Reshaping a nanobody interface with molybdopterin synthase

The target was the molybdopterin synthase catalytic subunit from Actinomycetota: MSAVKRAAVVDEPLDAASHSALVEGPGLGAVVTFCGVVRNHDQDRHVVRLDYEAHPTAETVLRRLVEDCLTRHPADAVAVSHRYGSLTVGDPAFVVAVSSAHRREAFDCAEAIVEVVKTELPMWKHQTFGDGTSEWVASA

The starting binder was a nanobody of 116 residues: EVQLQASGGGLVQAGGSLRLSCAASRSISDILVAGWYRQAPGKQRELVASINFYGTTNYPDSVKGRFAISRDNAENTVYLQMNSLKPEDTAVYYCNTLWTGIENFWGQGTQVTVSS

In silico complex, binder last:
Amino acid sequence: MSAVKRAAVVDEPLDAASHSALVEGPGLGAVVTFCGVVRNHDQDRHVVRLDYEAHPTAETVLRRLVEDCLTRHPADAVAVSHRYGSLTVGDPAFVVAVSSAHRREAFDCAEAIVEVVKTELPMWKHQTFGDGTSEWVASA
Amino acid sequence: EVQLQASGGGLVQAGGSLRLSCAASRSISDILVAGWYRQAPGKQRELVASINFYGTTNYPDSVKGRFAISRDNAENTVYLQMNSLKPEDTAVYYCNTLWTGIENFWGQGTQVTVSS
Repeated sequence: MSAVKRAAVVDEPLDAASHSALVEGPGLGAVVTFCGVVRNHDQDRHVVRLDYEAHPTAETVLRRLVEDCLTRHPADAVAVSHRYGSLTVGDPAFVVAVSSAHRREAFDCAEAIVEVVKTELPMWKHQTFGDGTSEWVASA
Repeated sequence: EVQLQASGGGLVQAGGSLRLSCAASRSISDILVAGWYRQAPGKQRELVASINFYGTTNYPDSVKGRFAISRDNAENTVYLQMNSLKPEDTAVYYCNTLWTGIENFWGQGTQVTVSS
């Protein structure tokens, strides 16, 4: 049975509670959930919209990154999603849920996944600011 | 680290054209997105053209139809063709390209001055 319950790069709204539910199970006393949401500021500039784009391999890379993290930081179940497309302030862009029998394992795995995805997932975003200007950033 | 060198700026009369070049120190065949930006004194840097991995281009309304971005993977170079230039296009122009796992940074720009 695979520990990876979900590894998806999708153009759909994400829900943190549904990811937590995917990793629940008898004997799993710890669930850690991380939710990366669109903020209204970046570098002291007011952000009004954020458009994510993804490389065609992004979902395959996401699954590989998660599997690699599980090798180094074992946990019982993991559900991960990153959204692409048009997002506004407060929208979840990235959700990670990890479960294990004990909390240290869940925290360690969740942290590893969050960090590696931010640096290695081939996604980029177009930030549009309140003054109508915009820029591209290579950060998941 | 990636070095980006923007060139091709200069003085041109309104209605004229210029072609800017951005030479990269590494292959651009696997870039996620390339962009041209400009900054006039006292203003925020603004995106004026981009081309992504899929070849999709993006332009703000202020330059749409006048500017065209392209890339040449064999020369590791991204270009900006600027036509029908206006005095309000006067700025320092910068290029930036994004790769997975490489931080976005700004190199030297090239001055474009459009006289009326």

The site centred on target strand residues W124 and W136, flanked by the stretches from E53 to T57 and from T119 to P122. The nanobody met it with all three CDR loops and with framework residues, among them Y37, which hydrogen-bonded to the backbone of target W136. Numbering runs sequentially along each chain and follows no antibody scheme.

All structures and binding effects described here were computed, and none was measured. Each mutant was made from, and compared with, the best design so far, called the reference.

1. Owing to L98I/T100Y, the complex was predicted to strengthen. In CDR3, I98 lay against target W136, V137 and A138, as leucine had. T100 had touched target E120 and P122, whereas the longer tyrosine met H55 and P122 and hydrogen-bonded to T57. Binder I102 also settled against target L121, P122 and A138. The wider contact plausibly helped, though neither replacement was tested alone. This mutant became the reference.

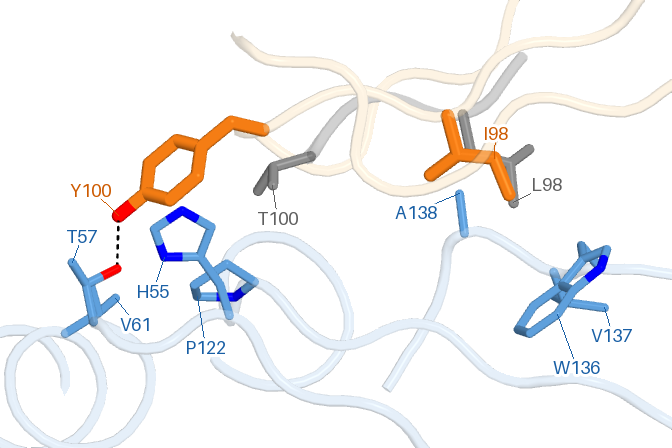
L98I/T100Y near target H55, T57, P122 and W136, with old side chains gray, new ones orange and target residues blue. Here and below, any dashes link polar atoms that lie close in one sampled model; the text counts only contacts that most of the models share.

2. If I98F/Y100L were made, binding would probably be severely compromised. The nanobody could no longer be placed reliably, so there were no new contacts to read. Phenylalanine may have been too bulky beside target W136, and leucine could not supply the tyrosine's hydrogen bond to target T57.

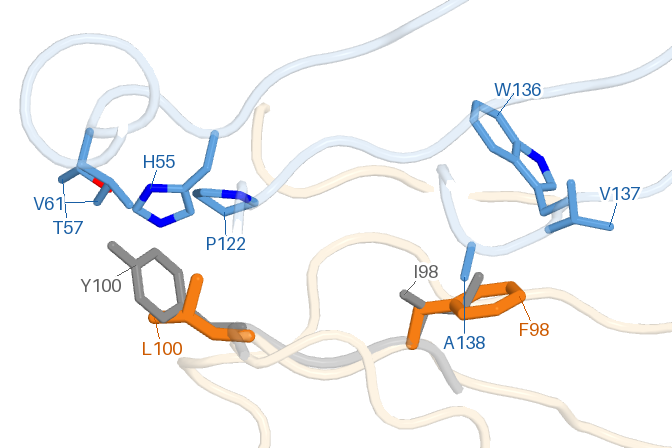
I98F/Y100L with target H55, T57, P122 and W136 to A138.

3. Y54M read as a probable loss in affinity. The CDR2 tyrosine had rested against target P56 and hydrogen-bonded to the backbone of target A54, while methionine found no lasting contact. Aromatic rings stack well on proline, and a flexible chain was presumably a poor substitute.

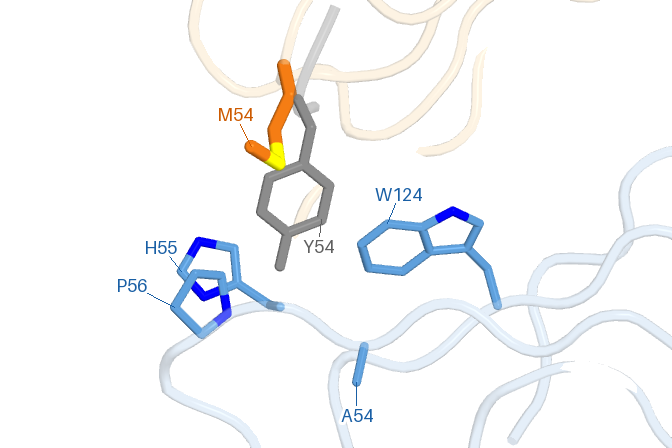
Y54M beside target A54, H55, P56 and W124.

4. The predicted affinity of I98D came out far behind that of the reference, and no dependable binding arrangement emerged. Isoleucine had covered the nonpolar patch of target W136, V137 and A138. Burying a carboxylate there would likely strip it of water without offering a countercharge.

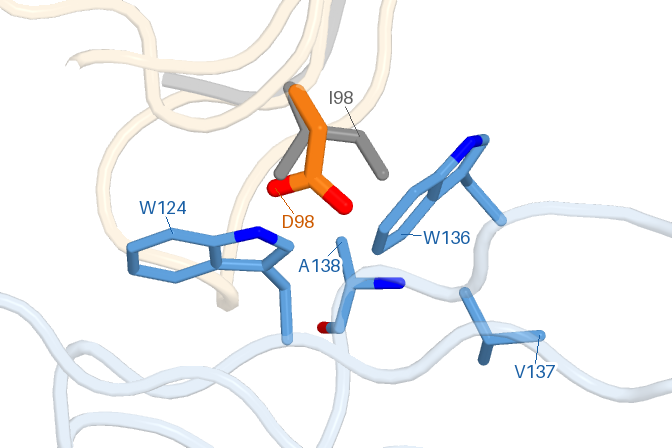
I98D laid onto the earlier design's pose, with target W124 and W136 to A138.

5. By the model's reckoning, L32V was a much weaker binder than the reference. The CDR1 leucine had reached target H55 and W124, but with valine the docking became uncertain. Valine is shorter and branches nearer the backbone, so it may have failed to reach those rings despite being hydrophobic too.

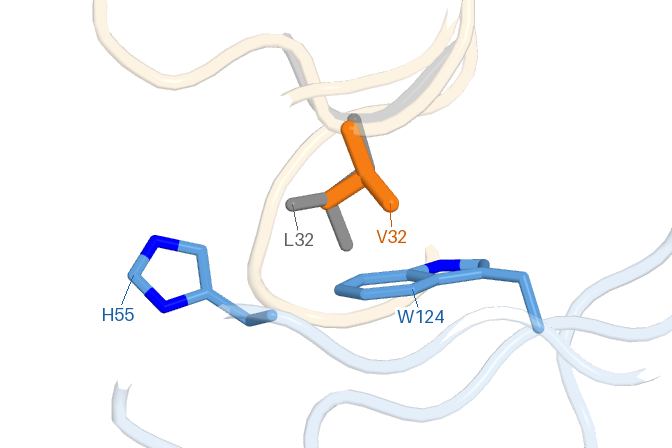
L32V next to target H55 and W124.

6. The N52Y/Y100Q mutant was expected to bind far less tightly than the reference, and its position on the target was unresolved. It gave up the side chains that had hydrogen-bonded to target E53 (from CDR2) and T57 (from CDR3). A large ring at binder position 52 may also have crowded the site, but these effects could not be separated.

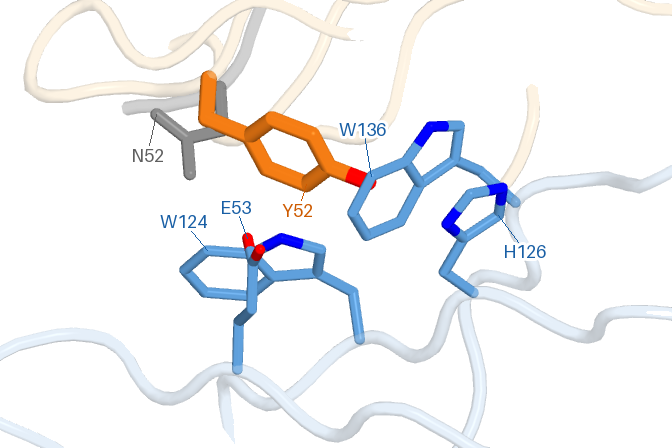
N52Y superposed on the earlier design's pose, with target E53, W124, H126 and W136.

7. With V33W/I98L, the modelled complex weakened sharply and had no trustworthy geometry. V33 in CDR1 had nestled against target W124 and W136, where tryptophan probably lacked room. Since the starting binder had accommodated L98 against target W136 to A138, V33W was the likelier cause.

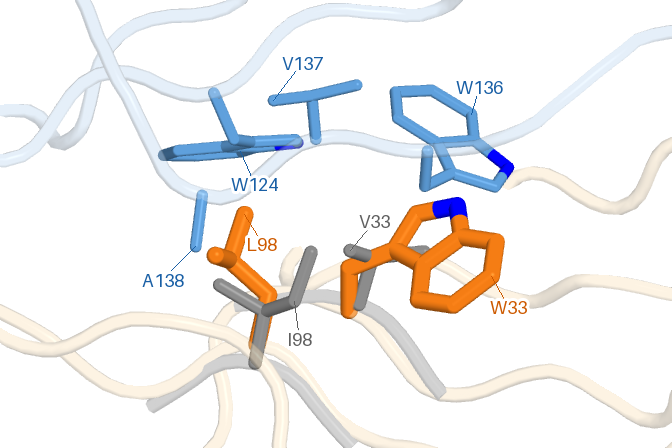
V33W/I98L overlaid on the earlier design's pose, with target W124 and W136 to A138.

8. If N58D/I102Q were made, binding would probably improve. Position 58 in CDR2 only grazed target H126, before and after. In CDR3, I102 had made nonpolar contact with target L121, P122 and A138, whereas glutamine hydrogen-bonded to the target backbone at K118 and L121 and touched T119, A138 and S139. An amide suits exposed loop backbone, which may explain the gain, though N58D could have contributed. Both replacements were carried forward.

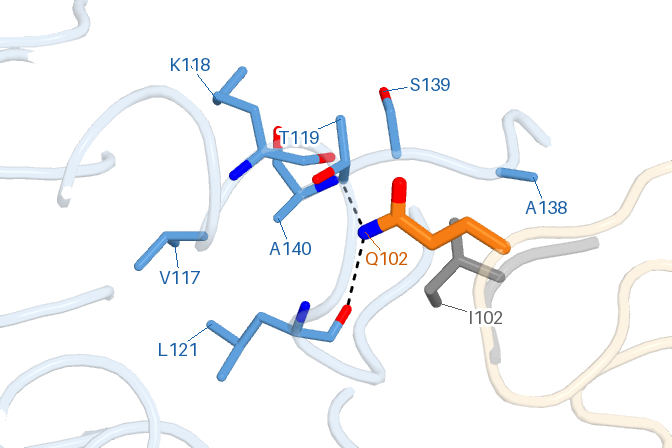
I102Q among target K118, T119, L121, A138 and S139.

9. The reading on L32F/Y54W was a probable large loss in affinity. F32 kept leucine's contact with target W124 but lost H55, and W54 stayed on target P56 without the backbone bond to A54. Binder I98 gained contact with target W124 as binder F53 lost it, and the CDR3 hydrogen bonds to target T57 and K118 disappeared. The added bulk seemed to have shifted the wider interface.

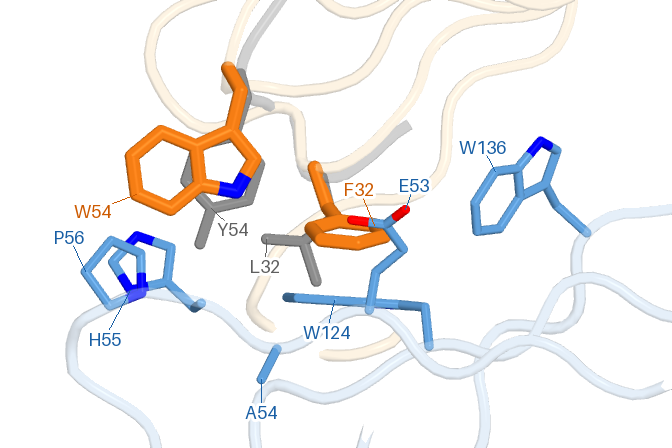
L32F/Y54W with target A54, H55, P56 and W124.

10. Set against the reference, G101S came out ahead in predicted affinity. Both glycine and serine merely brushed target T119, so direct contact did not explain the gain. Serine may have restrained CDR3: binder Q102 gained packing against target E120 and L121 while losing A138 and the K118 bond. Binder L32 also reached target P122. This mutant became the reference.

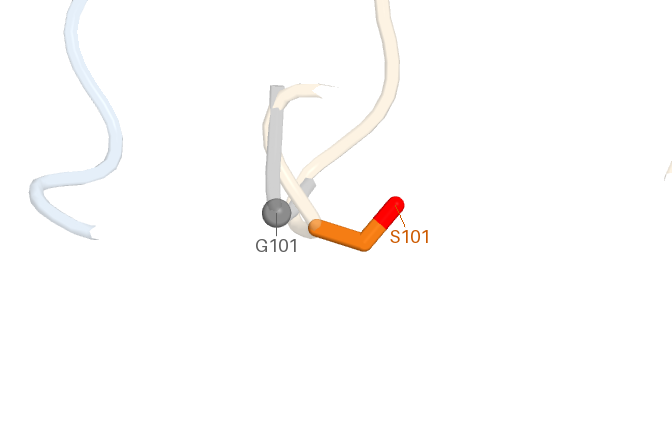
G101S, with no target residue near enough to be drawn.

11. The model rated Y54L a weaker binder than the reference. Tyrosine had bonded to the backbone of target A54 and lain against P56 and W124, but leucine held no steady contact. Binder L32 and L47 also lost touch with target P122 and S134, respectively. As with methionine, hydrophobicity without a ring appeared insufficient.

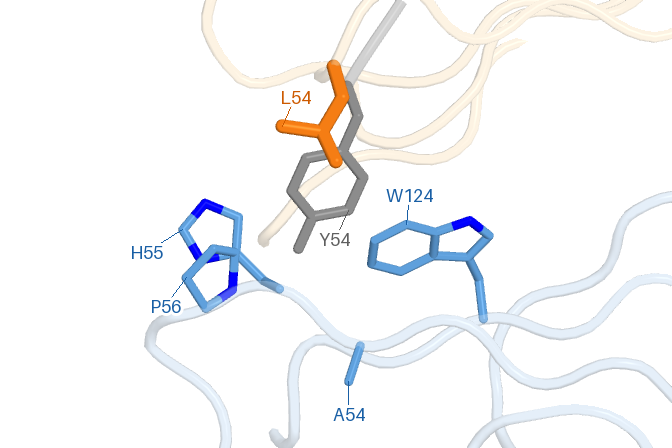
Y54L near target A54, P56 and W124.

12. Y100H was computed to bind less tightly than the reference. Histidine preserved the contacts with target H55 and P122 but lost the hydrogen bond to T57. Its smaller, more polar ring probably suited this surface less well, and a new bond from binder Q102 to the backbone of target S139 did not make up the difference.

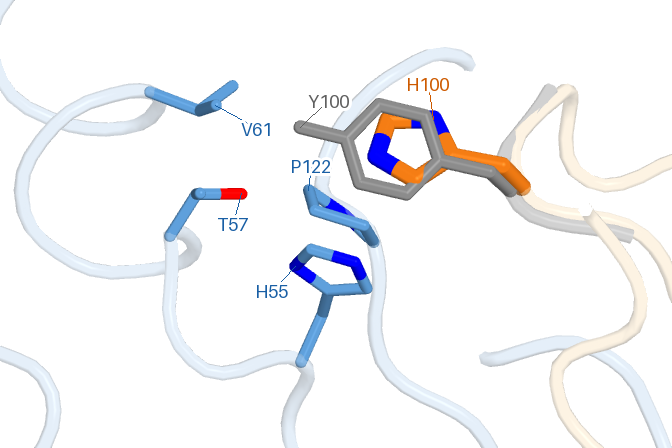
Y100H beside target H55, T57, V61 and P122.

13. After D58L/Y100F, the complex was predicted to stay about as strong as before. Phenylalanine retained target H55 and P122 without the T57 bond, L58 made fuller contact with target H126 than aspartate had, and binder Q102 again bonded to target S139. Either the tyrosine's ring mattered more than its hydroxyl, or the new contacts offset the loss. The reference was kept.

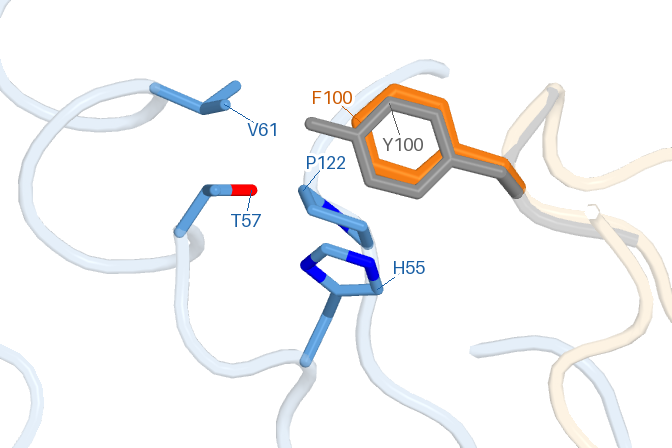
Y100F with target H55, T57, V61 and P122.

14. If F53Y/Y54L were made, binding would probably be compromised. In CDR2, Y53 matched phenylalanine's contacts with target H55, P56 and W124, while L54 again failed to engage. Binder N52 lost its bond to target E53, although the framework gained contact with target R45 and a backbone bond to S134. Y54L, already unfavorable alone, was the likely cause.

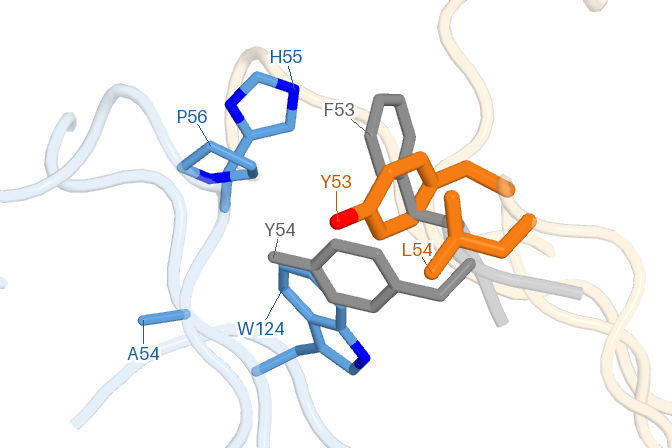
F53Y/Y54L next to target A54, H55, P56 and W124.

15. Y100T/Q102L read as a probable drop in affinity. Threonine scarcely reached target H55 and gave up T57 and P122. Leucine kept contact with target E120, but its side chain could not reproduce glutamine's hydrogen bonds to the target backbone at L121 and M123. Both losses plausibly loosened the hold of CDR3.

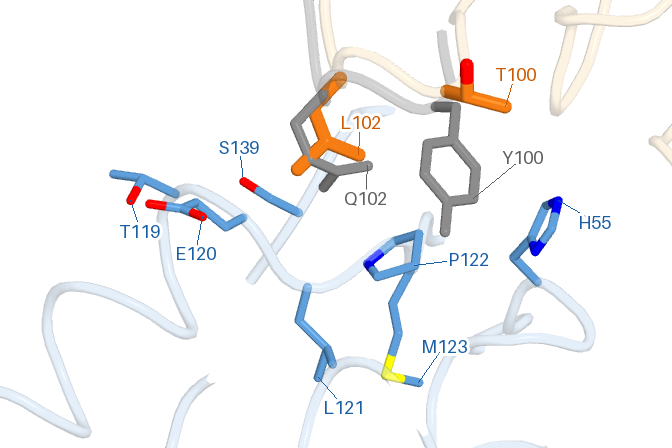
Y100T/Q102L with target H55 and T119 to M123.

16. The computed affinity of I98W/Q102P fell far behind that of the reference, with no credible placement on the target. Tryptophan may have overfilled the space that isoleucine occupied against target W136 to A138. Proline removed the amide that had bonded to the target backbone and may also have distorted CDR3.

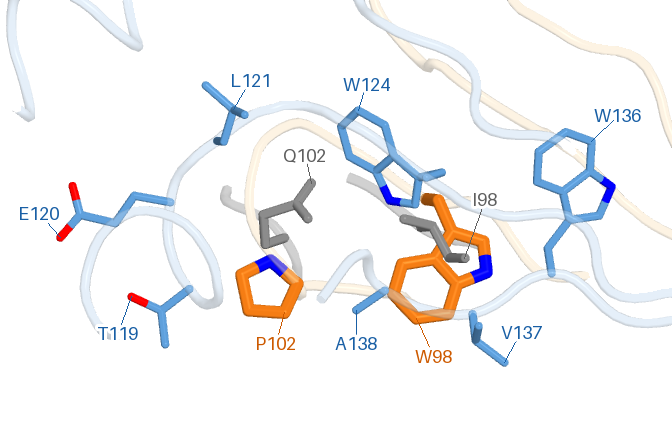
I98W/Q102P laid onto the earlier design's pose, with target T119 to L121 and W136 to A138.

17. By the model's reckoning, Y54W was about as good a binder as the reference. Tryptophan lost the bond to target A54 but kept P56 and W124 and added E53. This suggested that an aromatic face was the main need here, and that the large loss with L32F/Y54W came from L32F or from the pairing. The reference was unchanged.

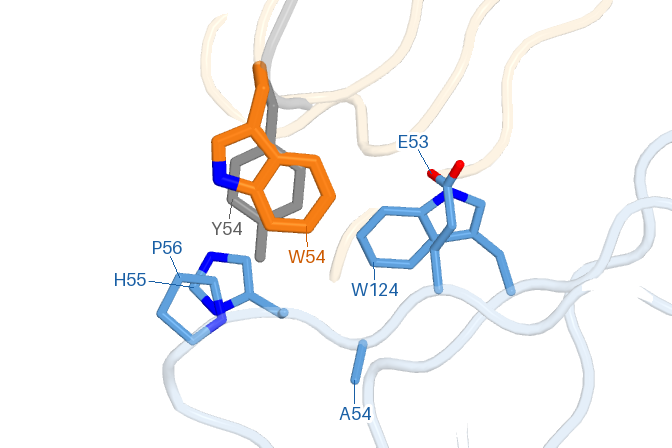
Y54W among target E53, A54, P56 and W124.

The best design was mutant 10, which carried N58D/L98I/T100Y/G101S/I102Q and was predicted to bind far better than the starting nanobody, through a confidently modelled interface. Its sequence was: EVQLQASGGGLVQAGGSLRLSCAASRSISDILVAGWYRQAPGKQRELVASINFYGTTDYPDSVKGRFAISRDNAENTVYLQMNSLKPEDTAVYYCNTIWYSQENFWGQGTQVTVSS

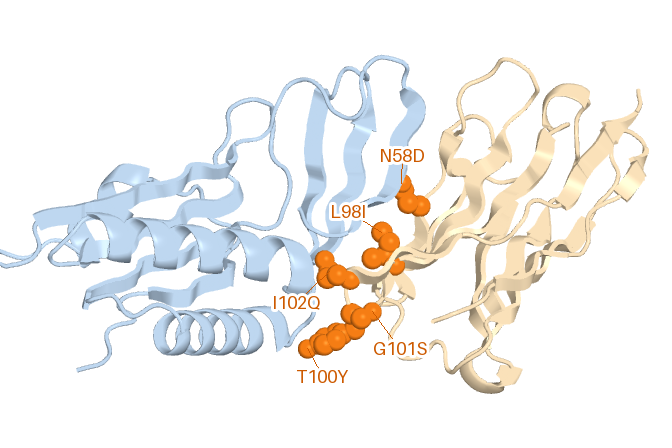
The whole final complex, with the target pale blue, the binder pale orange and side chains that differ from the start as orange spheres.

The predictions favored a closely fitted hydrophobic core, with binder L32, V33 and I98 covering target W124 and W136. Around it they favored aromatic rings: binder F53 and Y54 over target P56, with tryptophan acceptable at 54, and binder Y100 against target H55 and P122, with phenylalanine tolerated alongside D58L. At the edge, the preferred CDR3 had serine at 101 and a glutamine at 102 that hydrogen-bonded to target backbone. Binder N52 supplied a polar partner for target E53, while binder Y37, E46, L47 and S50 held the target strand from T133 to W136 and were never varied.

The predictions argued against shortening binder L32, placing a negative charge at 98, using a nonaromatic side chain at 54 or putting histidine at 100. Large aromatics at binder positions 32, 33, 52 and 98 also looked best avoided, although each was tried only alongside another replacement.